Student: What is the target, and where does the binder sit on it?

Tutor: It is a DUF1801 domain-containing protein. The site is a stretch of beta strands and loops with neighboring helices, rich in aromatic and positively charged side chains. No experimental measurements are used here, so structures and binding effects alike are computational predictions.

Student: The target sequence is: MERFVPENFADYARHADKNARAPLREMRAAIKRAAPRAEERISYKIPAFSQNGTVLVWFAAFKSHIGFYPGAATIAAFEKELTSYKHAKGSVRFPLERPLPVALVQRMVKFRLRASTRSRARSNRSGTYGE

The starting binder is: MKIIFKDKEAAEKFIDQIEELNKKPKEEGANLIVGLMEDSGYEAEARFDEEEGVFIFEFKRIQ

Modelled complex:
């Protein structure tokens, strides 16, 4: 690296390995469809989607997989559906040699969005201005 | 924040992400960095040290 900081998703994908570019675009599209109001950004040097001041998910390309980082609570909630994928507390790997599980990705994003919205509402309604 | 580097290349590869977390420490950021390290071929752990109020990262390259 590595002092390169991508300006946006297109810049990130252009510097990724060729075999990861289509999977990256597919992941981006899946997330956007699941959270159409989310804003794209680069966070921790990788693509992310944020909504209501909270990052929903990050994702990144590696040599043989896409890393997906939807938060630890989301990983825990989908543990049974993730048994065929290598995963850890806050991460799951989607191998480049397999089709991206778009429906699963979208369900995880929607779960994260609901949890994020509930948490923000509670914070804003704790006797303070609701933004 | 206390950071334990057992692999110089790992430290250099992720120094910017770790610096970003250090400016605004959050558990979610720590979990992300651990995930990125593991996906890059390192064993990585983070734990919160309640006495010092910091995240401690330990990582080493997987052979």
């Amino acid at each position: 690296m590595e002092r390169f900081v991508p300006e946006n998703f297109a810049d990130y994908a252009r510097h990724a390995d060729k075999n990861a570019r289509a999977p990256l675009r597919e992941m981006r599209a899946a997330i956007k469809r699941a959270a159409p109001r989310a804003e794209e950004r680069i966070s921790y040097k990788i693509p992310a989607f944020s909504q209501n001041g909270t990052v929903l998910v990050w994702f990144a390309a590696f040599k043989s997989h896409i890393g997906f980082y939807p938060g630890a609570a989301t990983i825990a909630a989908f543990e049974k559906e993730l048994t065929s994928y290598k995963h850890a507390k806050g991460s799951v790997r989607f191998p480049l040699e397999r089709p991206l599980p778009v429906a699963l990705v979208q369900r995880m994003v929607k779960f994260r969005l609901r949890a994020s919205t509930r948490s923000r509402a509670r914070s804003n309604r704790s006797g303070t201005y609701g933004e | 924040m206390k950071i334990i580097f057992k692999d110089k290349e790992a430290a250099e590869k992720f120094i910017d992400q770790i610096e970003e977390l250090n400016k605004k420490p959050k558990e979610e950021g720590a979990n992300l960095i651990v995930g990125l390290m593991e996906d890059s071929g390192y064993e990585a752990e983070a734990r919160f040290d309640e006495e010092e109020g910091v995240f401690i990262f330990e990582f080493k390259r997987i052979q």

How do they meet?

Tutor: On the binder's first helix, D16 forms salt bridges with target R3 and K45, while Q17 and E20 lie against target Y44 and hydrogen-bond to its backbone. On the second helix, L32, I33 and L36 meet a patch made of target Y44, I46, W58 and Y69. Around them, binder E27, E28 and D39 pair with target K89, R112 and R93, respectively. This design is the first incumbent, the best so far, on which each variant is built and against which it is judged.

Student: What does D16E+E20Q+L32A do to the binder?

Tutor: It is computed to be strongly unfavorable, with no reliable bound arrangement. Alanine cannot fill the space L32 occupies against target Y44, W58 and Y69, which is a plausible cause. But the other mutations alter D16's salt-bridging reach and E20's charge, so the blame cannot be assigned.

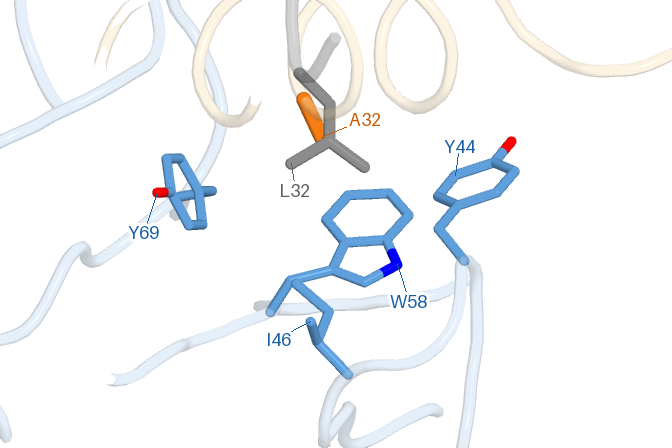
L32A beside target Y44, I46, W58 and Y69, with the old side chain gray, the new one orange and target residues blue. Dashes in these pictures mark polar contacts in a single prediction; some don't hold up in repeat predictions, and the text doesn't count them.

Student: What about K13S?

Tutor: That is computed to be neutral. Neither lysine nor serine holds a steady contact with the target, so this positive charge seems dispensable. The incumbent keeps K13.

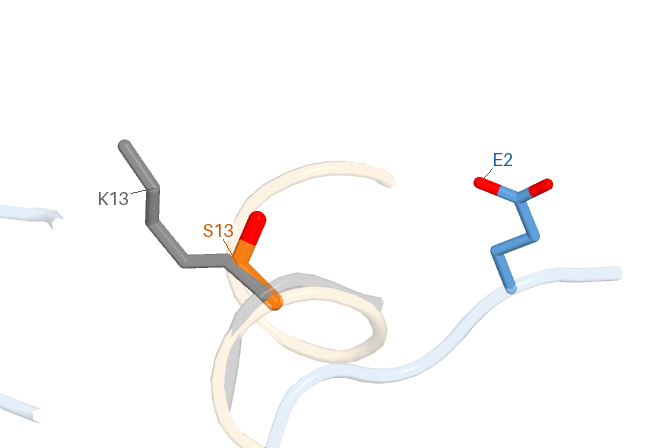
K13S with target E2.

Student: And M37A?

Tutor: It is computed to be favorable and enters the incumbent. Neither residue steadily touches the target, and binder Q17 actually loses its hydrogen bond to the target Y44 backbone. Alanine suits a helix, but the contacts do not explain the gain.

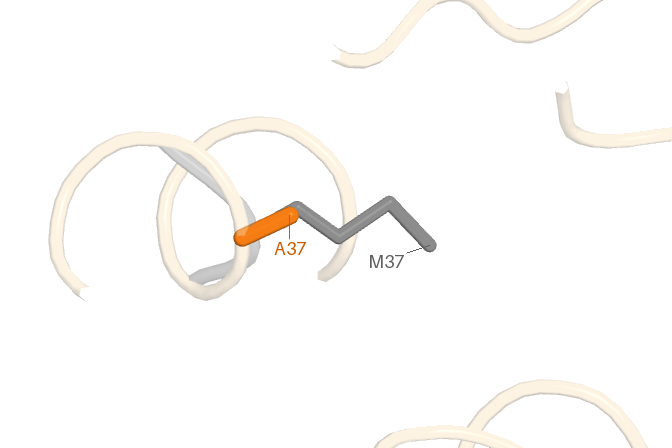
M37A, with no target residue near enough to show.

Student: How does N31D fare?

Tutor: This mutation is computed to be favorable and is carried forward. Asparagine already rests against target K89. Aspartate, nearly the same shape, keeps that contact and adds a salt bridge, and Q17's hydrogen bond returns. The likely lesson is to supply a complementary charge where the shape already fits.

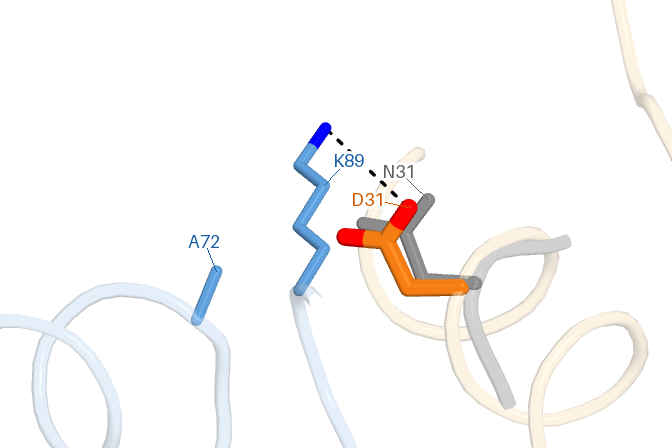
N31D near target A72 and K89.

Student: What happens with E38P?

Tutor: The variant is computed to be highly unfavorable, and its placement on the target becomes uncertain. E38 hydrogen-bonds to target R93 through its backbone. Proline lacks an amide hydrogen and bends helices, so it probably disturbs both that bond and the neighboring binder D39.

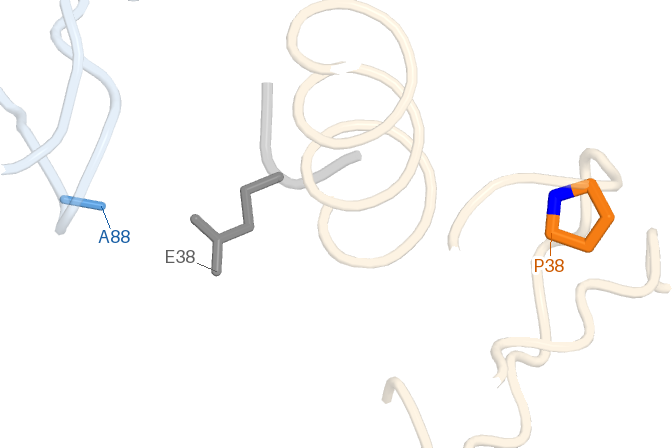
E38P near target A88, overlaid on the earlier design's pose.

Student: How about Q17D+G35I+E38Q?

Tutor: Together they are computed to be very unfavorable, leaving no dependable pose. Binder G35 only grazes target Y69 and S91, and isoleucine may need more room than exists there. Q17D also shortens a side chain lying on target Y44 and K45, and E38Q removes a charge, so the cause stays open.

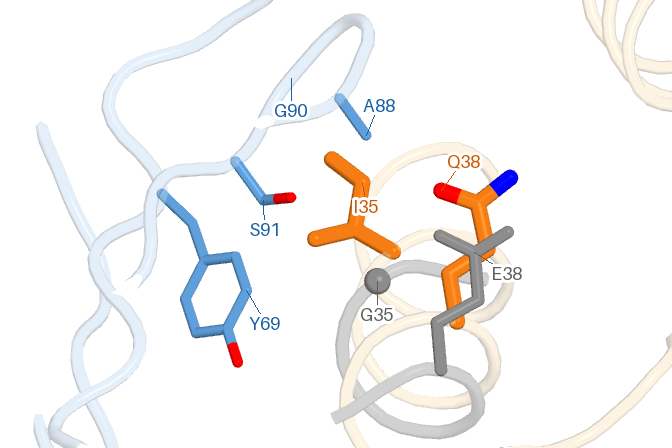
G35I and E38Q with target Y69, A88, G90 and S91.

Student: And Q17W+E27Y+L32M?

Tutor: That trio is computed to be strongly unfavorable, with no trustworthy complex to inspect. It puts a bulky ring in Q17's place beside target Y44, removes the acid that pairs with target K89, and reshapes the side chain on the aromatic patch. Any of these could contribute.

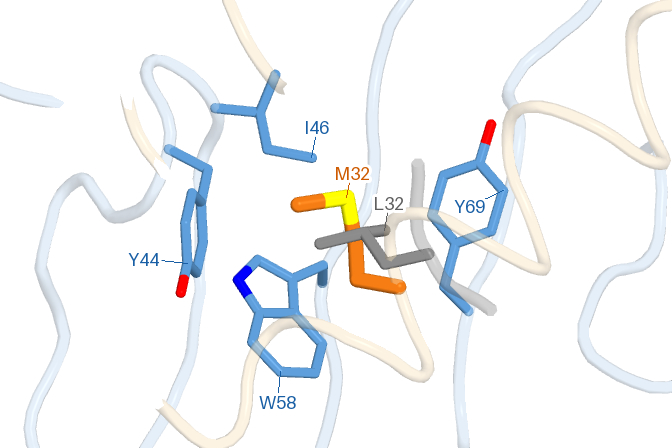
L32M among target Y44, I46, W58 and Y69.

Student: What does D39M do alone?

Tutor: Even alone it is computed to be severely unfavorable, and the binder finds no settled position. D39 lies against target F62 and H65, hydrogen-bonds to H65 and Y69, and forms a salt bridge with R93. Methionine offers a greasy surface but cannot replace those polar bonds, which suggests that the carboxylate is an anchor.

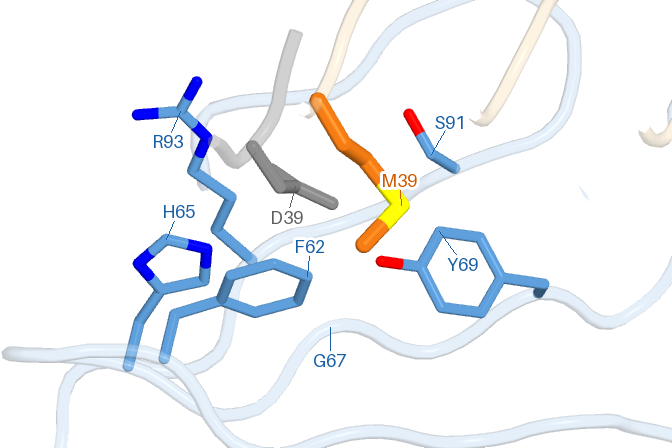
D39M with target F62, H65, Y69 and R93, superimposed on the earlier design's pose.

Student: What comes of I33V+G35F+F55L?

Tutor: The combination is computed to be highly unfavorable, with no convincing docked structure. Valine trims the side chain that meets target Y44, while binder F55 has no steady target contact to lose. Both variants that enlarge G35 fare badly, which fits crowding near target Y69 and S91, though neither isolates that position.

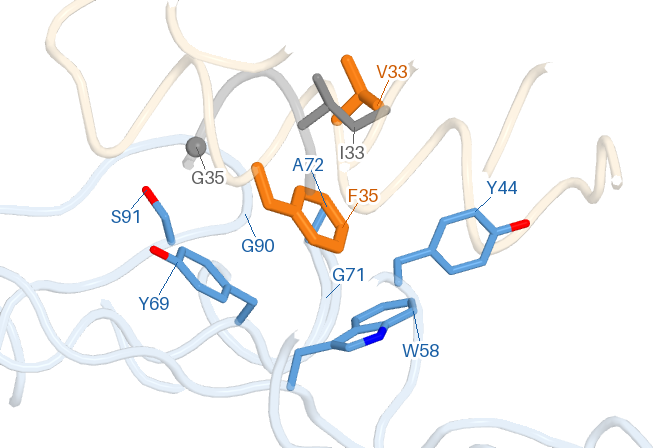
G35F and I33V near target Y44, W58, Y69 and S91.

Student: And K6S?

Tutor: It is computed to be favorable, so the incumbent now carries K6S, M37A and N31D. This loop position has no lasting target contact before or after, and Q17 again loses its hydrogen bond to target Y44. The contacts leave the improvement unexplained.

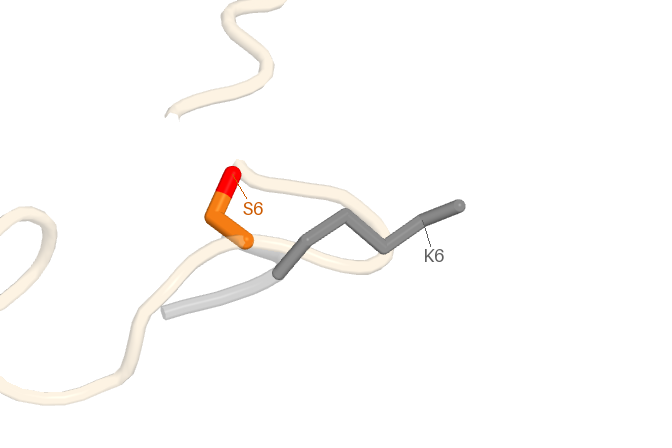
K6S, with no target residue within drawing range.

Student: What is the effect of Q17N?

Tutor: It is computed to make little difference, and Q17 stays. Glutamine lies against target Y44 and K45. The shorter asparagine keeps Y44 and hydrogen-bonds to its backbone, but gives up K45. Those changes may offset each other, and that hydrogen bond has not tracked the outcomes so far.

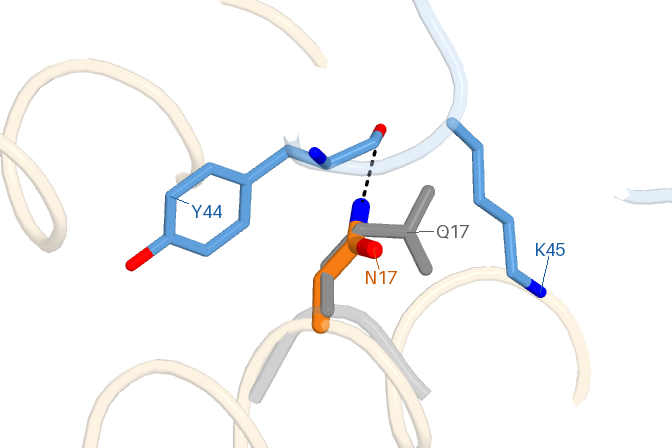
Q17N beside target Y44 and K45.

Student: How does F55Y compare?

Tutor: The effect is computed to be neutral, so it is not adopted. Neither ring, on the binder's second strand, steadily contacts the target, and the added hydroxyl appears to be tolerated.

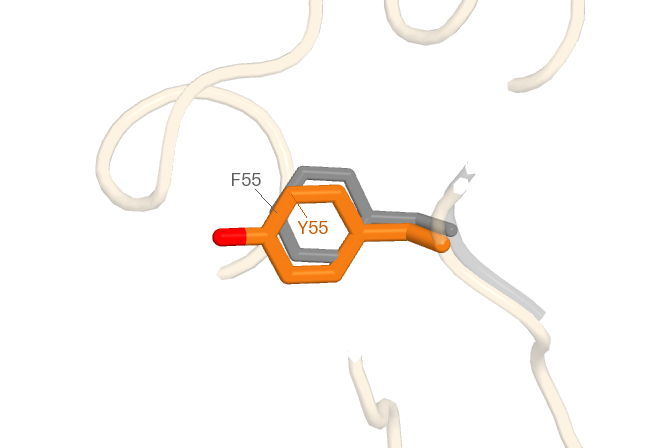
F55Y, with no target residue close enough to appear.

Student: What about G29F+D39Y+S40L?

Tutor: This set is computed to be very unfavorable, and no binding pose can be trusted. Losing the D39 carboxylate could be enough, judging by D39M. Bulk also replaces binder G29 and S40, which only brush target Y44 and F62 respectively, but those effects cannot be separated.

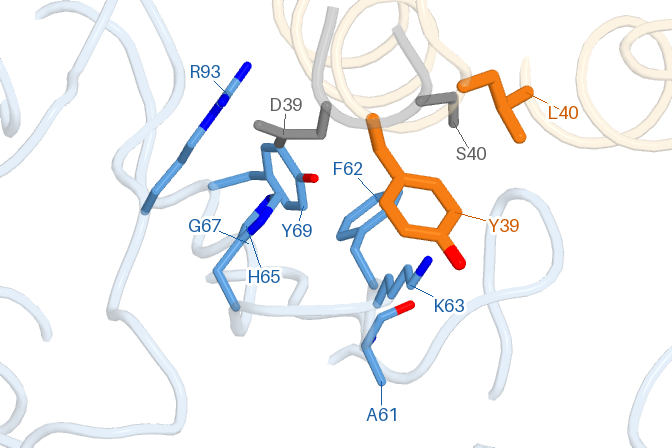
D39Y and S40L with target F62, H65, Y69 and R93, laid over the earlier design's pose.

Student: And I15K?

Tutor: It is computed to be about even with the incumbent, which keeps I15. Isoleucine has only a glancing contact with target R3, and lysine has no steady one, so that touch probably contributes little.

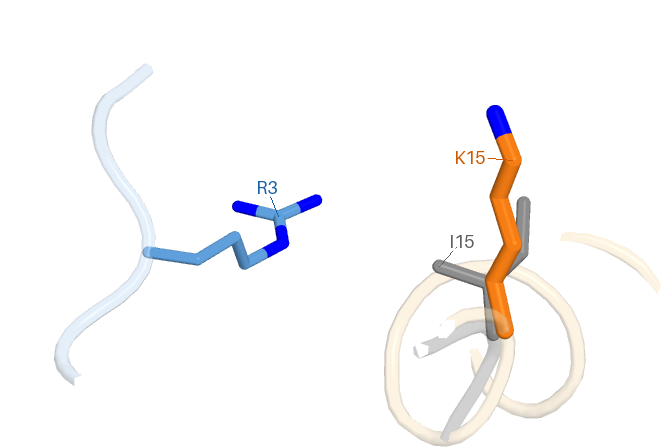
I15K near target R3.

Student: What does L32M do by itself?

Tutor: It is computed to be unfavorable. Methionine still reaches target Y44, W58 and Y69, but its neighbors shift. Binder I33 leaves Y44, E28 trades W58 for target G71, and D16 loses its salt bridge with target R3. Leucine's branched shape seems to seat the helix better than a flexible chain of similar greasiness.

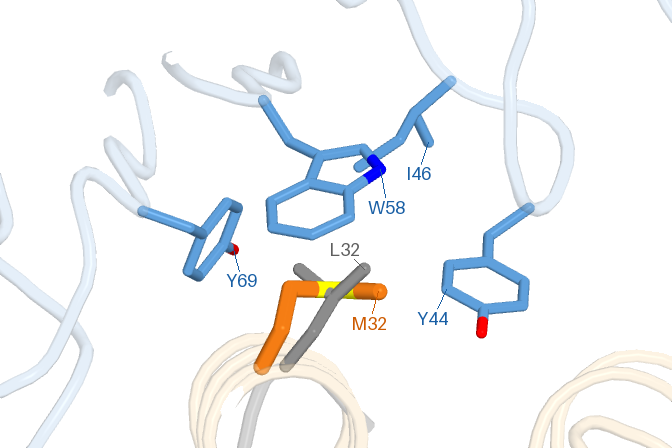
L32M against target Y44, I46, W58 and Y69.

Student: How does E20H+K26T+E45K turn out?

Tutor: It is computed to be favorable, and all three mutations join the incumbent. Histidine keeps E20's contact with target Y44 but drops the backbone hydrogen bond. Binder positions 26 and 45 have no steady target contact in either form. A ring resting against tyrosine is a plausible benefit, yet no single mutation can take the credit.

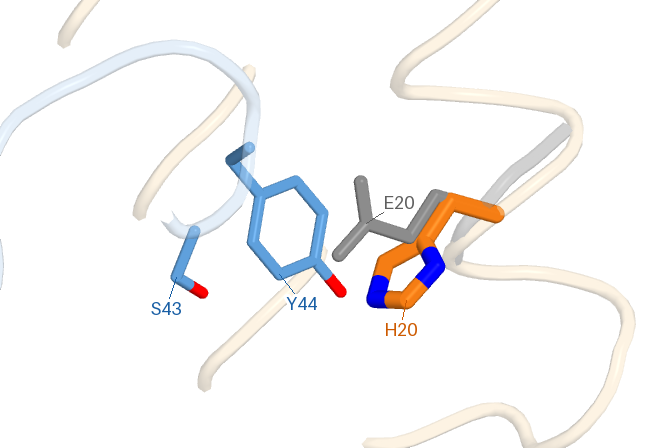
E20H beside target S43 and Y44.

Student: What about L21I?

Tutor: That is computed to be strongly unfavorable. In the incumbent, L21 sits against target Y44, whereas isoleucine hardly reaches it. The two are isomers, but isoleucine branches next to the backbone, which probably costs reach and suits the helix less well.

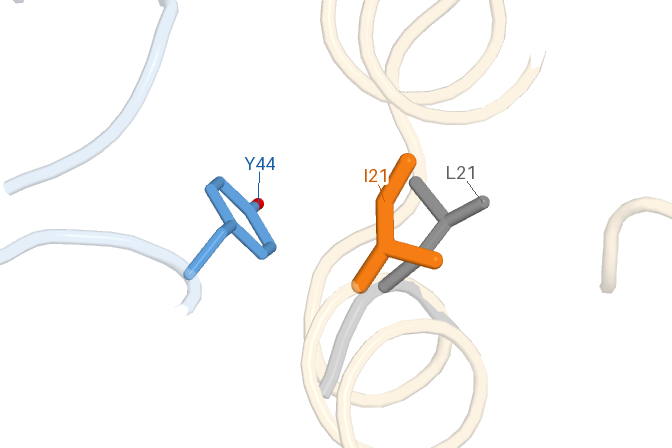
L21I next to target Y44.

Student: And E27F+G29I+L32M?

Tutor: These are computed to be highly unfavorable together. Phenylalanine loses E27's salt bridge with target K89 and finds no replacement. I29 gains contact with target Y44 and W58, M32 keeps leucine's partners, and binder L36 picks up target F62. However, binder H20 comes off Y44 and E28 off W58, so the new bulk may displace existing contacts. L32M is already unfavorable alone, and the shares of the other two are unknown.

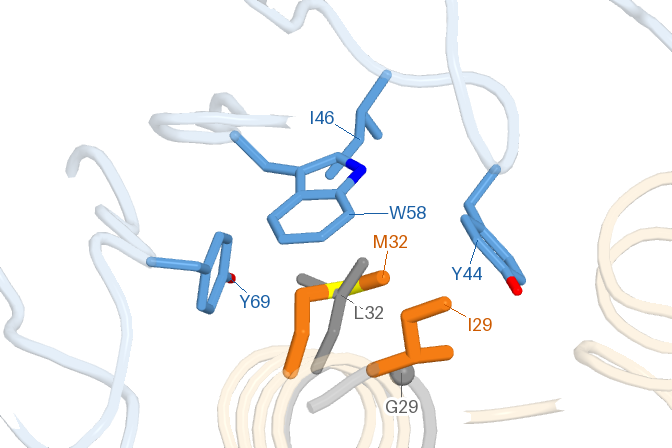
L32M and G29I with target Y44, I46, W58 and Y69.

Student: What happens with L32R?

Tutor: It is computed to be severely unfavorable, with no credible bound pose. Arginine brings a long, charged side chain to the place where leucine nestles against target Y44, W58 and Y69. Burying that charge is probably costly, especially at an already positive site.

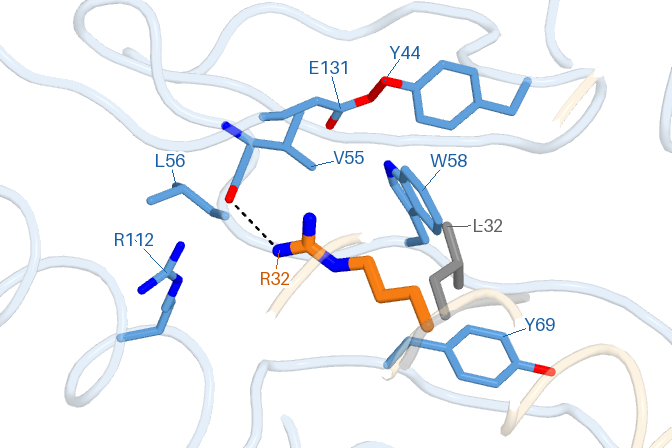
L32R with target Y44, V55, W58, Y69 and R112.

Student: Which design is best overall?

Tutor: The one carrying K6S+E20H+K26T+N31D+M37A+E45K. It is computed to be far more favorable than the start, with a confidently predicted interface. Its sequence is: MKIIFSDKEAAEKFIDQIEHLNKKPTEEGADLIVGLAEDSGYEAKARFDEEEGVFIFEFKRIQ

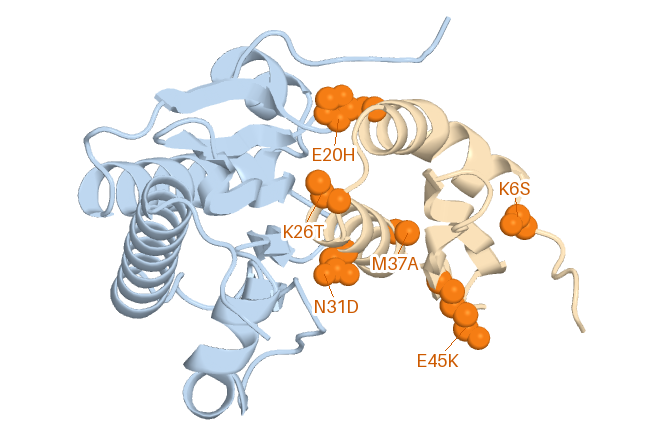
The final complex, with the target pale blue, the binder pale orange and side chains that differ from the start as orange spheres.

Student: So what does this target want from a binder?

Tutor: The predictions favor a closely fitted hydrophobic center bordered by acids. Leucine is preferred at binder position 32, against target Y44, W58 and Y69, and at 21, against Y44. Binder I33 and L36 extend that surface, while Q17 and H20 also cover Y44.

At the border, the clearest cases for a carboxylate are binder D39, facing target H65, Y69 and R93, and D31, facing K89. Binder D16, E27 and E28 pair with target K45, K89 and R112, though none is tested alone.

The predictions argue against charge or reshaping at binder position 32, a beta branch at 21, proline at 38 and loss of the acid at 39. They also lean toward keeping G29 and G35 small, although that evidence comes only from combined mutations.